# Mutational analysis of an antibody Fv against a helix-turn-helix protein

The target is a helix-turn-helix domain protein from Nostocales: MLKRPLVVKQPEIGGLIREFCLLTGLTQEQFGAYLGVTYGTINRWENGRSKSSPMAMDKIEQKLGEWGEQGKILLRKYLVK

The starting Fv, numbered sequentially along its heavy (HC) and light (LC) chains, is: VH: EVQLQESGPSLVKPSQTLSLTCSVTGDTDTRQLWSWIRKFPGNKLEYMGYIFYTGDIYYHPSLKSRISITRDTSKNQYYLQLNSVTTEDTATYYCARNNTLYWGQGTSVTVSS VL: DIVLTQSPATLSVTPGDSVSLSCRASQSVGSYLHWYQQKSHESPRLLIKYATMRDSGIPSRFSGSGSGTDFTLSINSVETEDFGMYFCQQLHNLPYTFGGGTKLEIK

Backbone model:
Amino acid sequence: MLKRPLVVKQPEIGGLIREFCLLTGLTQEQFGAYLGVTYGTINRWENGRSKSSPMAMDKIEQKLGEWGEQGKILLRKYLVK
Amino acid sequence: EVQLQESGPSLVKPSQTLSLTCSVTGDTDTRQLWSWIRKFPGNKLEYMGYIFYTGDIYYHPSLKSRISITRDTSKNQYYLQLNSVTTEDTATYYCARNNTLYWGQGTSVTVSS
Amino acid sequence: DIVLTQSPATLSVTPGDSVSLSCRASQSVGSYLHWYQQKSHESPRLLIKYATMRDSGIPSRFSGSGSGTDFTLSINSVETEDFGMYFCQQLHNLPYTFGGGTKLEIK
């Protein structure tokens, strides 16, 4: 079964990334390491300068799943239909 | 340097509404998650809830019927309202920036007749 | 709610001693645990985030370890300014919860 993309275009991914980073309380650099991407990638996502890949989206969903109900709330907020 | 200062009445009567303000100065990045936490006599801490810079909120389930967290972005102020207080709401109240990481100075509130 | 149990409740030491403070969670919180210090009449100060990450400006004598359910804050060679209360906080699930604290006091 194919999983529906979490976000298909900016700025929805930028908002998700920023709110998730704030939820974790990490710096952007630490949050990049947490997701397995660079600080520059986090900054570009937050500012709408690049799109996330399917692999990056899978990682983001995986990490949000570790945050229980609050992670689910963020996923539902930014899920594009 | 970012500074957080809680303010409001130090004494509130039972059944009344407690209203507190978190005033933020020196902040150059207002895209934040702001929390309210209280510390009871005896050093017990309770997370009360948060507001994102987007306006999204969370309330502790035990407070959900009585709590309101709001903001005024033009003043860089964040507000806590707690209705129908009892003596069990006597505590020091803190706001925090960046989720729970960086706490304000705190304000003591006593609920008493 | 996730319950955090801190032990000991009070720890009496002489400056120069090394100590360990325990925080145990009622269920796994992964690495989502912070440590704070609070001195009398002051607000809480972040020491360690995410179990092991020292916050900026925190002396290297403070270190954190553990994951899952068992966490330790270590202070090597306690200094006089280190006396006060220490709290752990989990951020794995809402509502976030705090431990009951450990008081570090001079012997």

All structures and effects described here are computational predictions, assessed at the binding interface rather than measured.

## The CDR1 and CDR2 loops

In round 1, LC Tyr32Arg and LC Asn93Asp together improve predicted affinity and become part of the parent sequence. Arg32 still lies against target Trp67, but exchanges a hydrogen bond to target Tyr34 for one to the backbone of target Glu66. Asp93 loses the asparagine's marginal contacts. Neither mutation can be credited alone.

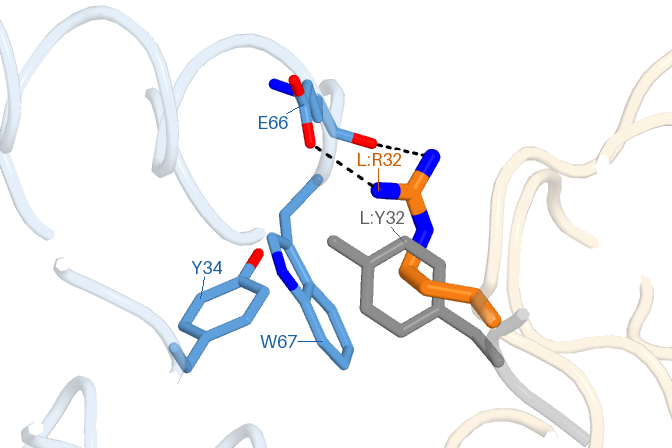
LC Tyr32Arg beside target Tyr34, Glu66 and Trp67, with the old side chain gray, the new one orange and target residues blue. The close-ups each come from a single predicted structure, whose polar contacts are dashed; only those that persist from model to model count as bonds in the text.

If HC Tyr53Arg and LC Tyr50Phe are made, as in round 2, binding is likely to be far poorer. HC Tyr53 hydrogen-bonds to target Glu19 and Lys77, and LC Tyr50 to the backbone of target Thr24. The variant cannot be placed reliably. Arginine may be repelled by Lys77, and phenylalanine lacks the bonding hydroxyl, so either could be responsible.

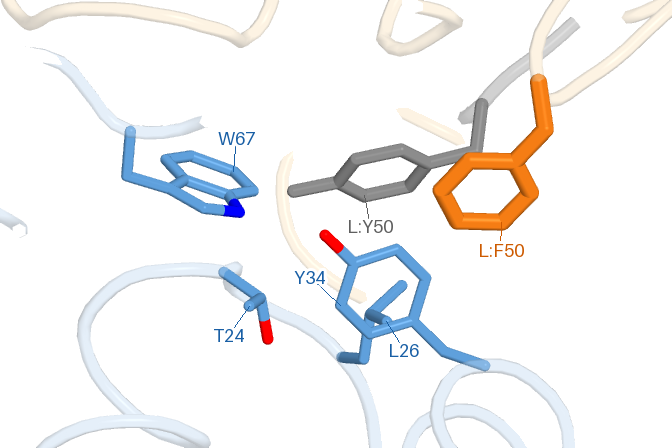
LC Tyr50Phe with target Thr24, Leu26, Tyr34 and Trp67.

Round 3, HC Arg31Tyr, leaves the Fv a much weaker predicted binder. Arg31 sits near the like charge of target Arg18, so its removal might seem helpful, yet the model finds no dependable binding mode. The contacts do not explain this.

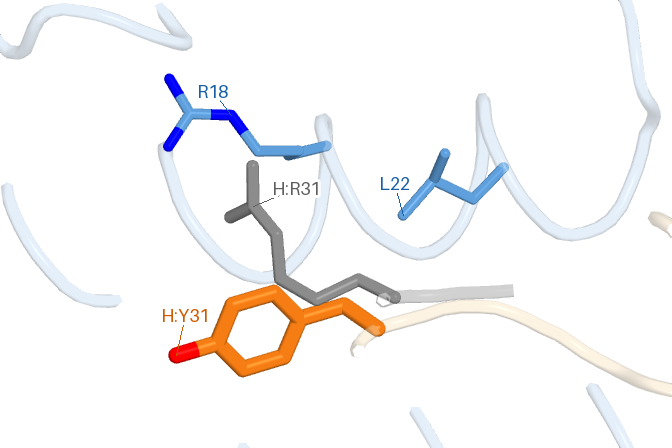
HC Arg31Tyr, overlaid on the parent pose, near target Arg18 and Leu22.

## The CDR3 loops and their neighbors

LC Leu94Phe, in round 4, leaves predicted affinity about as it is and is not retained. Leucine rests against target Gln70, whereas phenylalanine finds no lasting partner. HC Phe52 gains contact with target Leu22, which may compensate.

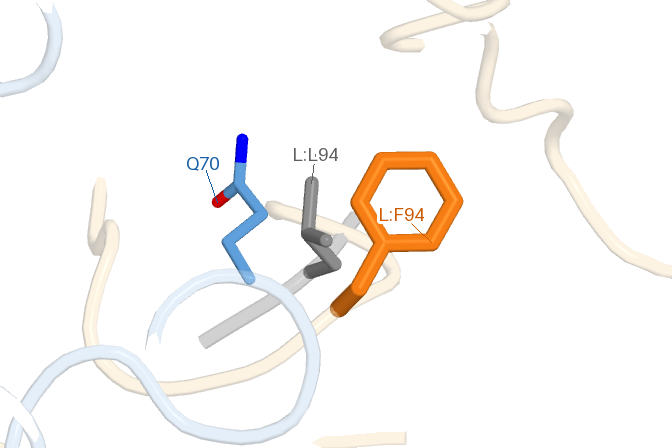
LC Leu94Phe beside target Gln70.

With HC Asn99His in round 5, binding is expected to be far poorer. Asn99 hydrogen-bonds to the backbone of target Leu23, and with histidine the complex becomes uncertain. A backbone partner imposes strict geometry, which the bulkier ring probably cannot meet.

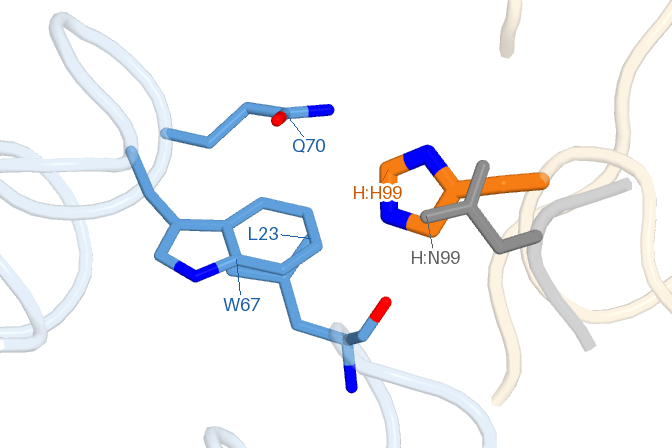
HC Asn99His, overlaid on the parent pose, with target Leu23, Trp67 and Gln70.

Round 6, LC Leu94Asn, gives a roughly equal predicted binder, and leucine stays. The contact with target Gln70 again disappears, this time with no gain elsewhere. Since both aromatic and polar replacements are tolerated, that contact appears to contribute little.

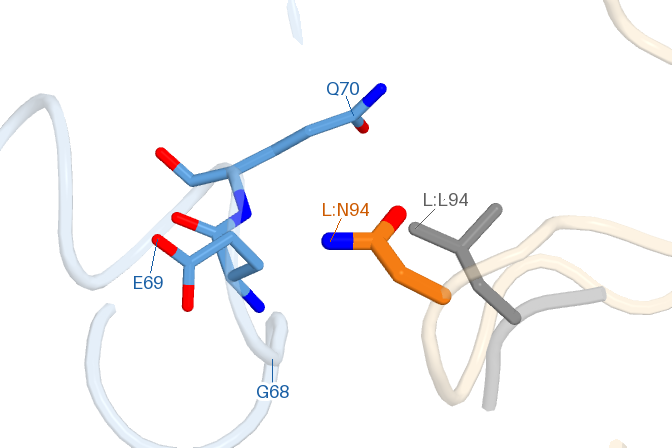
LC Leu94Asn near target Gly68, Glu69 and Gln70.

In round 7, HC Thr54Asp with HC Asn98Gly leaves modelled affinity essentially unchanged, and neither is kept. Asp54 brings a like charge near target Glu19, while Gly98, like the asparagine, only grazes the target around Gly25. The Fv shifts, gaining contacts with target Leu22 and Tyr34 but losing the hydrogen bond from LC Lys49 to target Gln30. These effects may cancel.

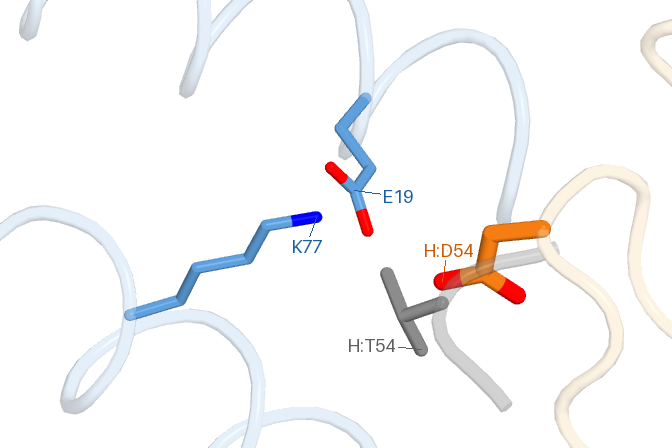
HC Thr54Asp with target Glu19 and Lys77.

If HC Asn98Asp is made alone, in round 8, predicted binding is far poorer. Asn98 only brushes target Leu22 and Gly25, yet its similarly sized replacement yields no reliable complex. Because glycine is tolerated, at least alongside Asp54, the likelier problem is a charge against this uncharged surface rather than loss of the amide.

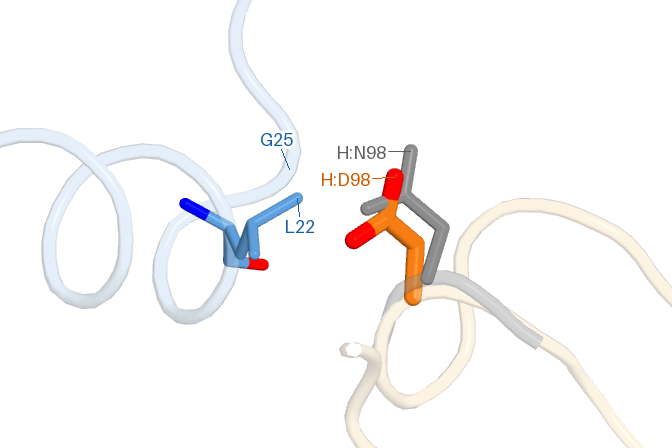
HC Asn98Asp, overlaid on the parent pose, near target Leu22 and Gly25.

## The CDR2 loops and adjoining positions

Round 9, LC Tyr50Lys, makes the Fv a much weaker predicted binder. Besides bonding to the backbone of target Thr24, the tyrosine lies against target Thr24, Leu26 and Trp67. Flexible, charged lysine is presumably a poor substitute for a ring on this largely nonpolar patch, and no trustworthy arrangement emerges.

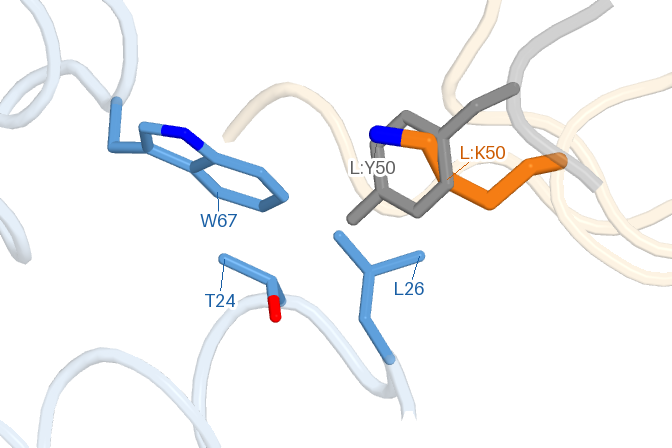
LC Tyr50Lys with target Thr24, Leu26 and Trp67.

In round 10, HC Asp56Asn greatly improves predicted affinity and joins the parent sequence. Asp56 only skims target Ile73, whereas Asn56 settles against target Lys77. Elsewhere, HC Leu33 gains contact with target Leu22 and Leu23, and HC Tyr50 with Leu23, although LC Met53 leaves target Gln30. Removing a negative charge near target Glu19 may let the HC sit closer to these leucines.

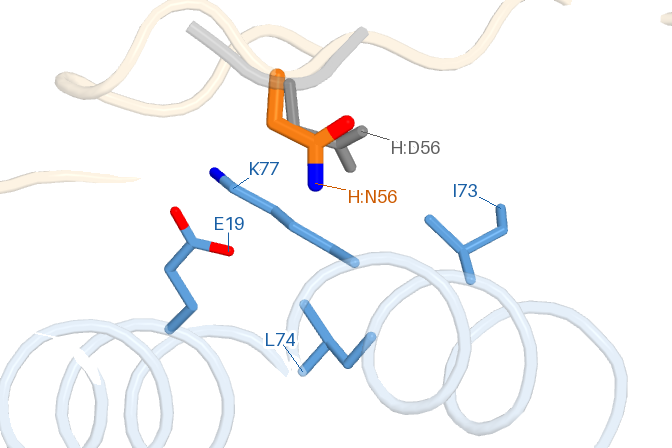
HC Asp56Asn, with the parent overlaid on the new pose, near target Glu19, Ile73, Leu74 and Lys77.

With LC Leu91Glu in round 11, binding is likely to be far poorer. Leu91 presses against target Trp67 while its backbone hydrogen-bonds to target Gln70. The variant has no well-defined placement, plausibly because burying a carboxylate against the indole is costly.

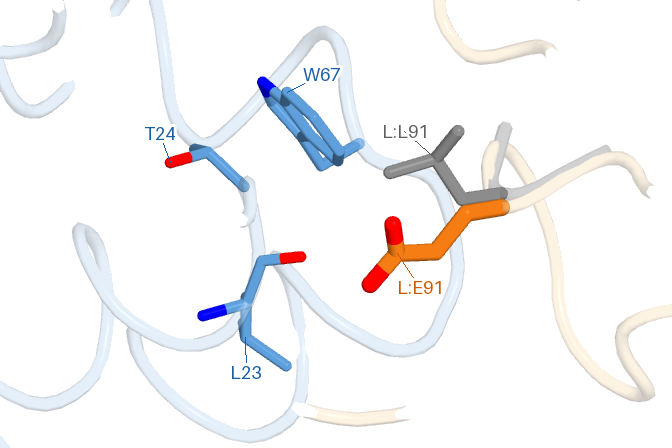
LC Leu91Glu, overlaid on the parent pose, with target Leu23, Thr24 and Trp67.

Round 12, HC Tyr58Phe, yields an about equally good predicted binder and is not carried forward. Either ring makes only glancing contact with target Ile73, so the hydroxyl seems dispensable.

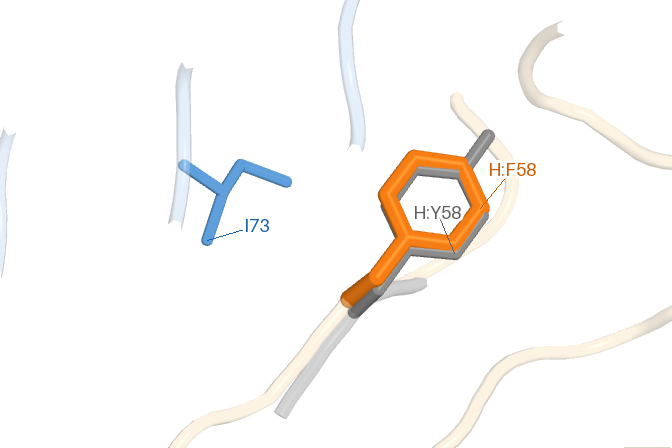
HC Tyr58Phe beside target Ile73.

LC Lys49Leu, in round 13, sharply weakens predicted affinity. Although a framework residue, Lys49 hydrogen-bonds to target Gln30 and the backbone of target Gly25. A leucine side chain can make neither bond, which may be why the model cannot settle on a complex.

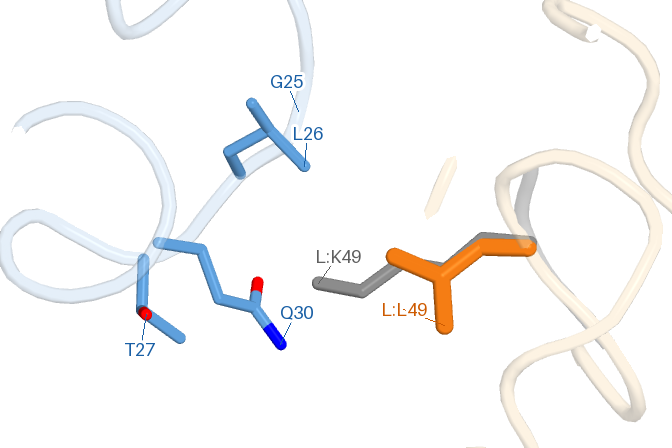
LC Lys49Leu, overlaid on the parent pose, with target Gly25, Leu26, Thr27 and Gln30.

If LC Tyr50Asp is made, in round 14, binding is expected to be far poorer. Aspartate touches target Leu26 and Gln30 but gives up target Thr24 and Trp67, and new HC contacts with target Glu19 and Gln70 evidently do not compensate. Together with the lysine result, this suggests that neither charge can replace the tyrosine's reach and aromatic surface.

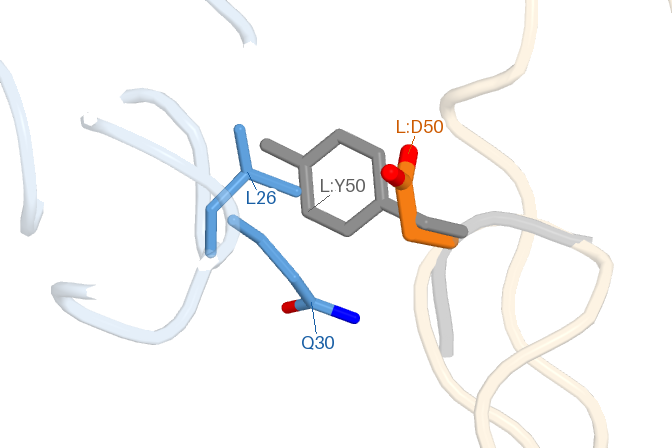
LC Tyr50Asp, with the parent overlaid on the new pose, near target Leu26 and Gln30.

## The loops around target Glu66 and Gln70

Round 15, LC Arg32Pro, makes the Fv a stronger predicted binder and enters the parent sequence. Proline keeps contact with target Glu66 and Trp67 but forfeits arginine's salt bridge and hydrogen bond to Glu66. HC Tyr50 gains a hydrogen bond to target Gln70, and HC Asn98 one to the backbone of target Gly25, while HC bonds to target Arg18 and the contact of HC Leu33 with target Leu22 are lost. A compact, rigid residue may seat the whole Fv more favorably.

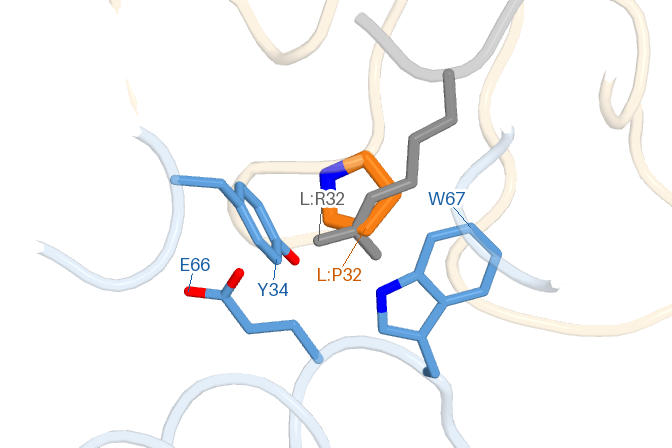
LC Arg32Pro with target Tyr34, Glu66 and Trp67.

In round 16, LC Gly30Asn greatly weakens modelled affinity. Asparagine makes fuller contact with target Glu66 than glycine does, but the backbone of neighboring LC Ser31 loses its hydrogen bond to that residue. Glycine may permit the loop conformation this bond requires.

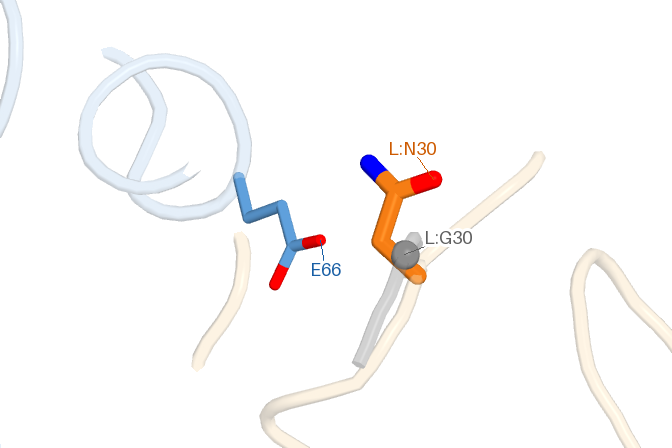
LC Gly30Asn beside target Glu66.

With LC Tyr96Phe in round 17, predicted binding is far poorer. Tyr96 both lies against and hydrogen-bonds to target Gln70. Removing only its hydroxyl leaves the binding mode unresolved, which points to that bond as important.

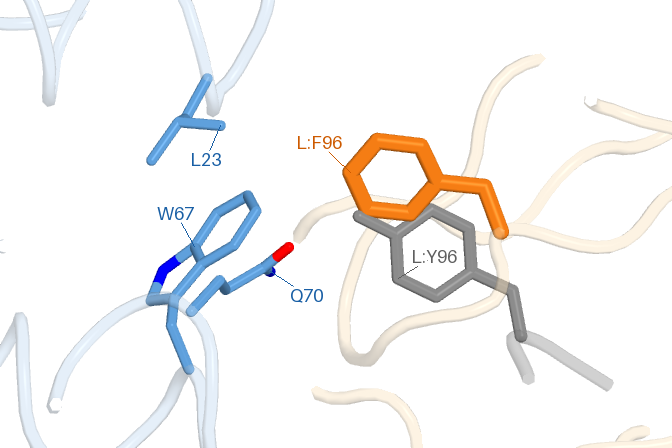
LC Tyr96Phe with target Leu23, Trp67 and Gln70.

Round 18 combines HC Phe52Asn with LC His92Tyr, giving a weaker predicted binder that is not retained. Phe52 covers target Glu19, Leu22 and Leu23, whereas asparagine reaches only Leu22. Tyr92 spreads over target Glu66 to Gly68 and bonds through its backbone to target Gln70, but loses the histidine's hydrogen bonds with the Glu66 and Gly68 backbone. Other polar contacts also rearrange, and the two mutations' effects cannot be separated.

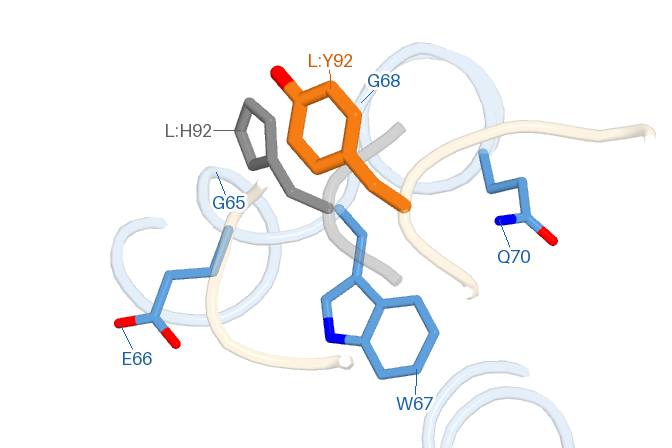
LC His92Tyr with target Gly65, Glu66, Trp67, Gly68 and Gln70.

## The interface as a whole

The best design, from round 15, is predicted to bind far better than the starting Fv. It carries HC Asp56Asn, LC Tyr32Pro and LC Asn93Asp: VH: EVQLQESGPSLVKPSQTLSLTCSVTGDTDTRQLWSWIRKFPGNKLEYMGYIFYTGNIYYHPSLKSRISITRDTSKNQYYLQLNSVTTEDTATYYCARNNTLYWGQGTSVTVSS VL: DIVLTQSPATLSVTPGDSVSLSCRASQSVGSPLHWYQQKSHESPRLLIKYATMRDSGIPSRFSGSGSGTDFTLSINSVETEDFGMYFCQQLHDLPYTFGGGTKLEIK

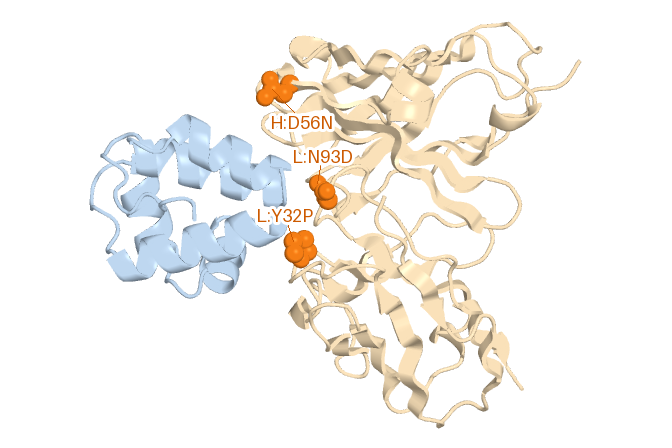
The final complex, with the target pale blue, the binder pale orange and side chains that differ from the start as orange spheres.

The predictions favor a binder that combines nonpolar packing with precise hydrogen bonds, many to the target backbone. Along target Leu22 to Leu26, they favor a small amide at HC 99, tyrosine at LC 50, lysine at LC 49 and, less certainly, an aromatic ring at HC 52. Along target Glu66 to Gln70, they favor LC Pro32 and LC Leu91 against Trp67, the LC Tyr96 hydroxyl at Gln70, glycine at LC 30 and possibly histidine at LC 92.

Neutral asparagine is preferred to aspartate at HC 56 and HC 98, and HC Arg31 is favored over tyrosine for reasons that remain unclear. LC 94 and HC 58 tolerate the replacements tried. The predictions argue against charged side chains at LC 50, an acid at LC 91, added bulk at HC 99 or LC 30, and removal of the hydrogen-bonding groups at LC 49 and LC 96.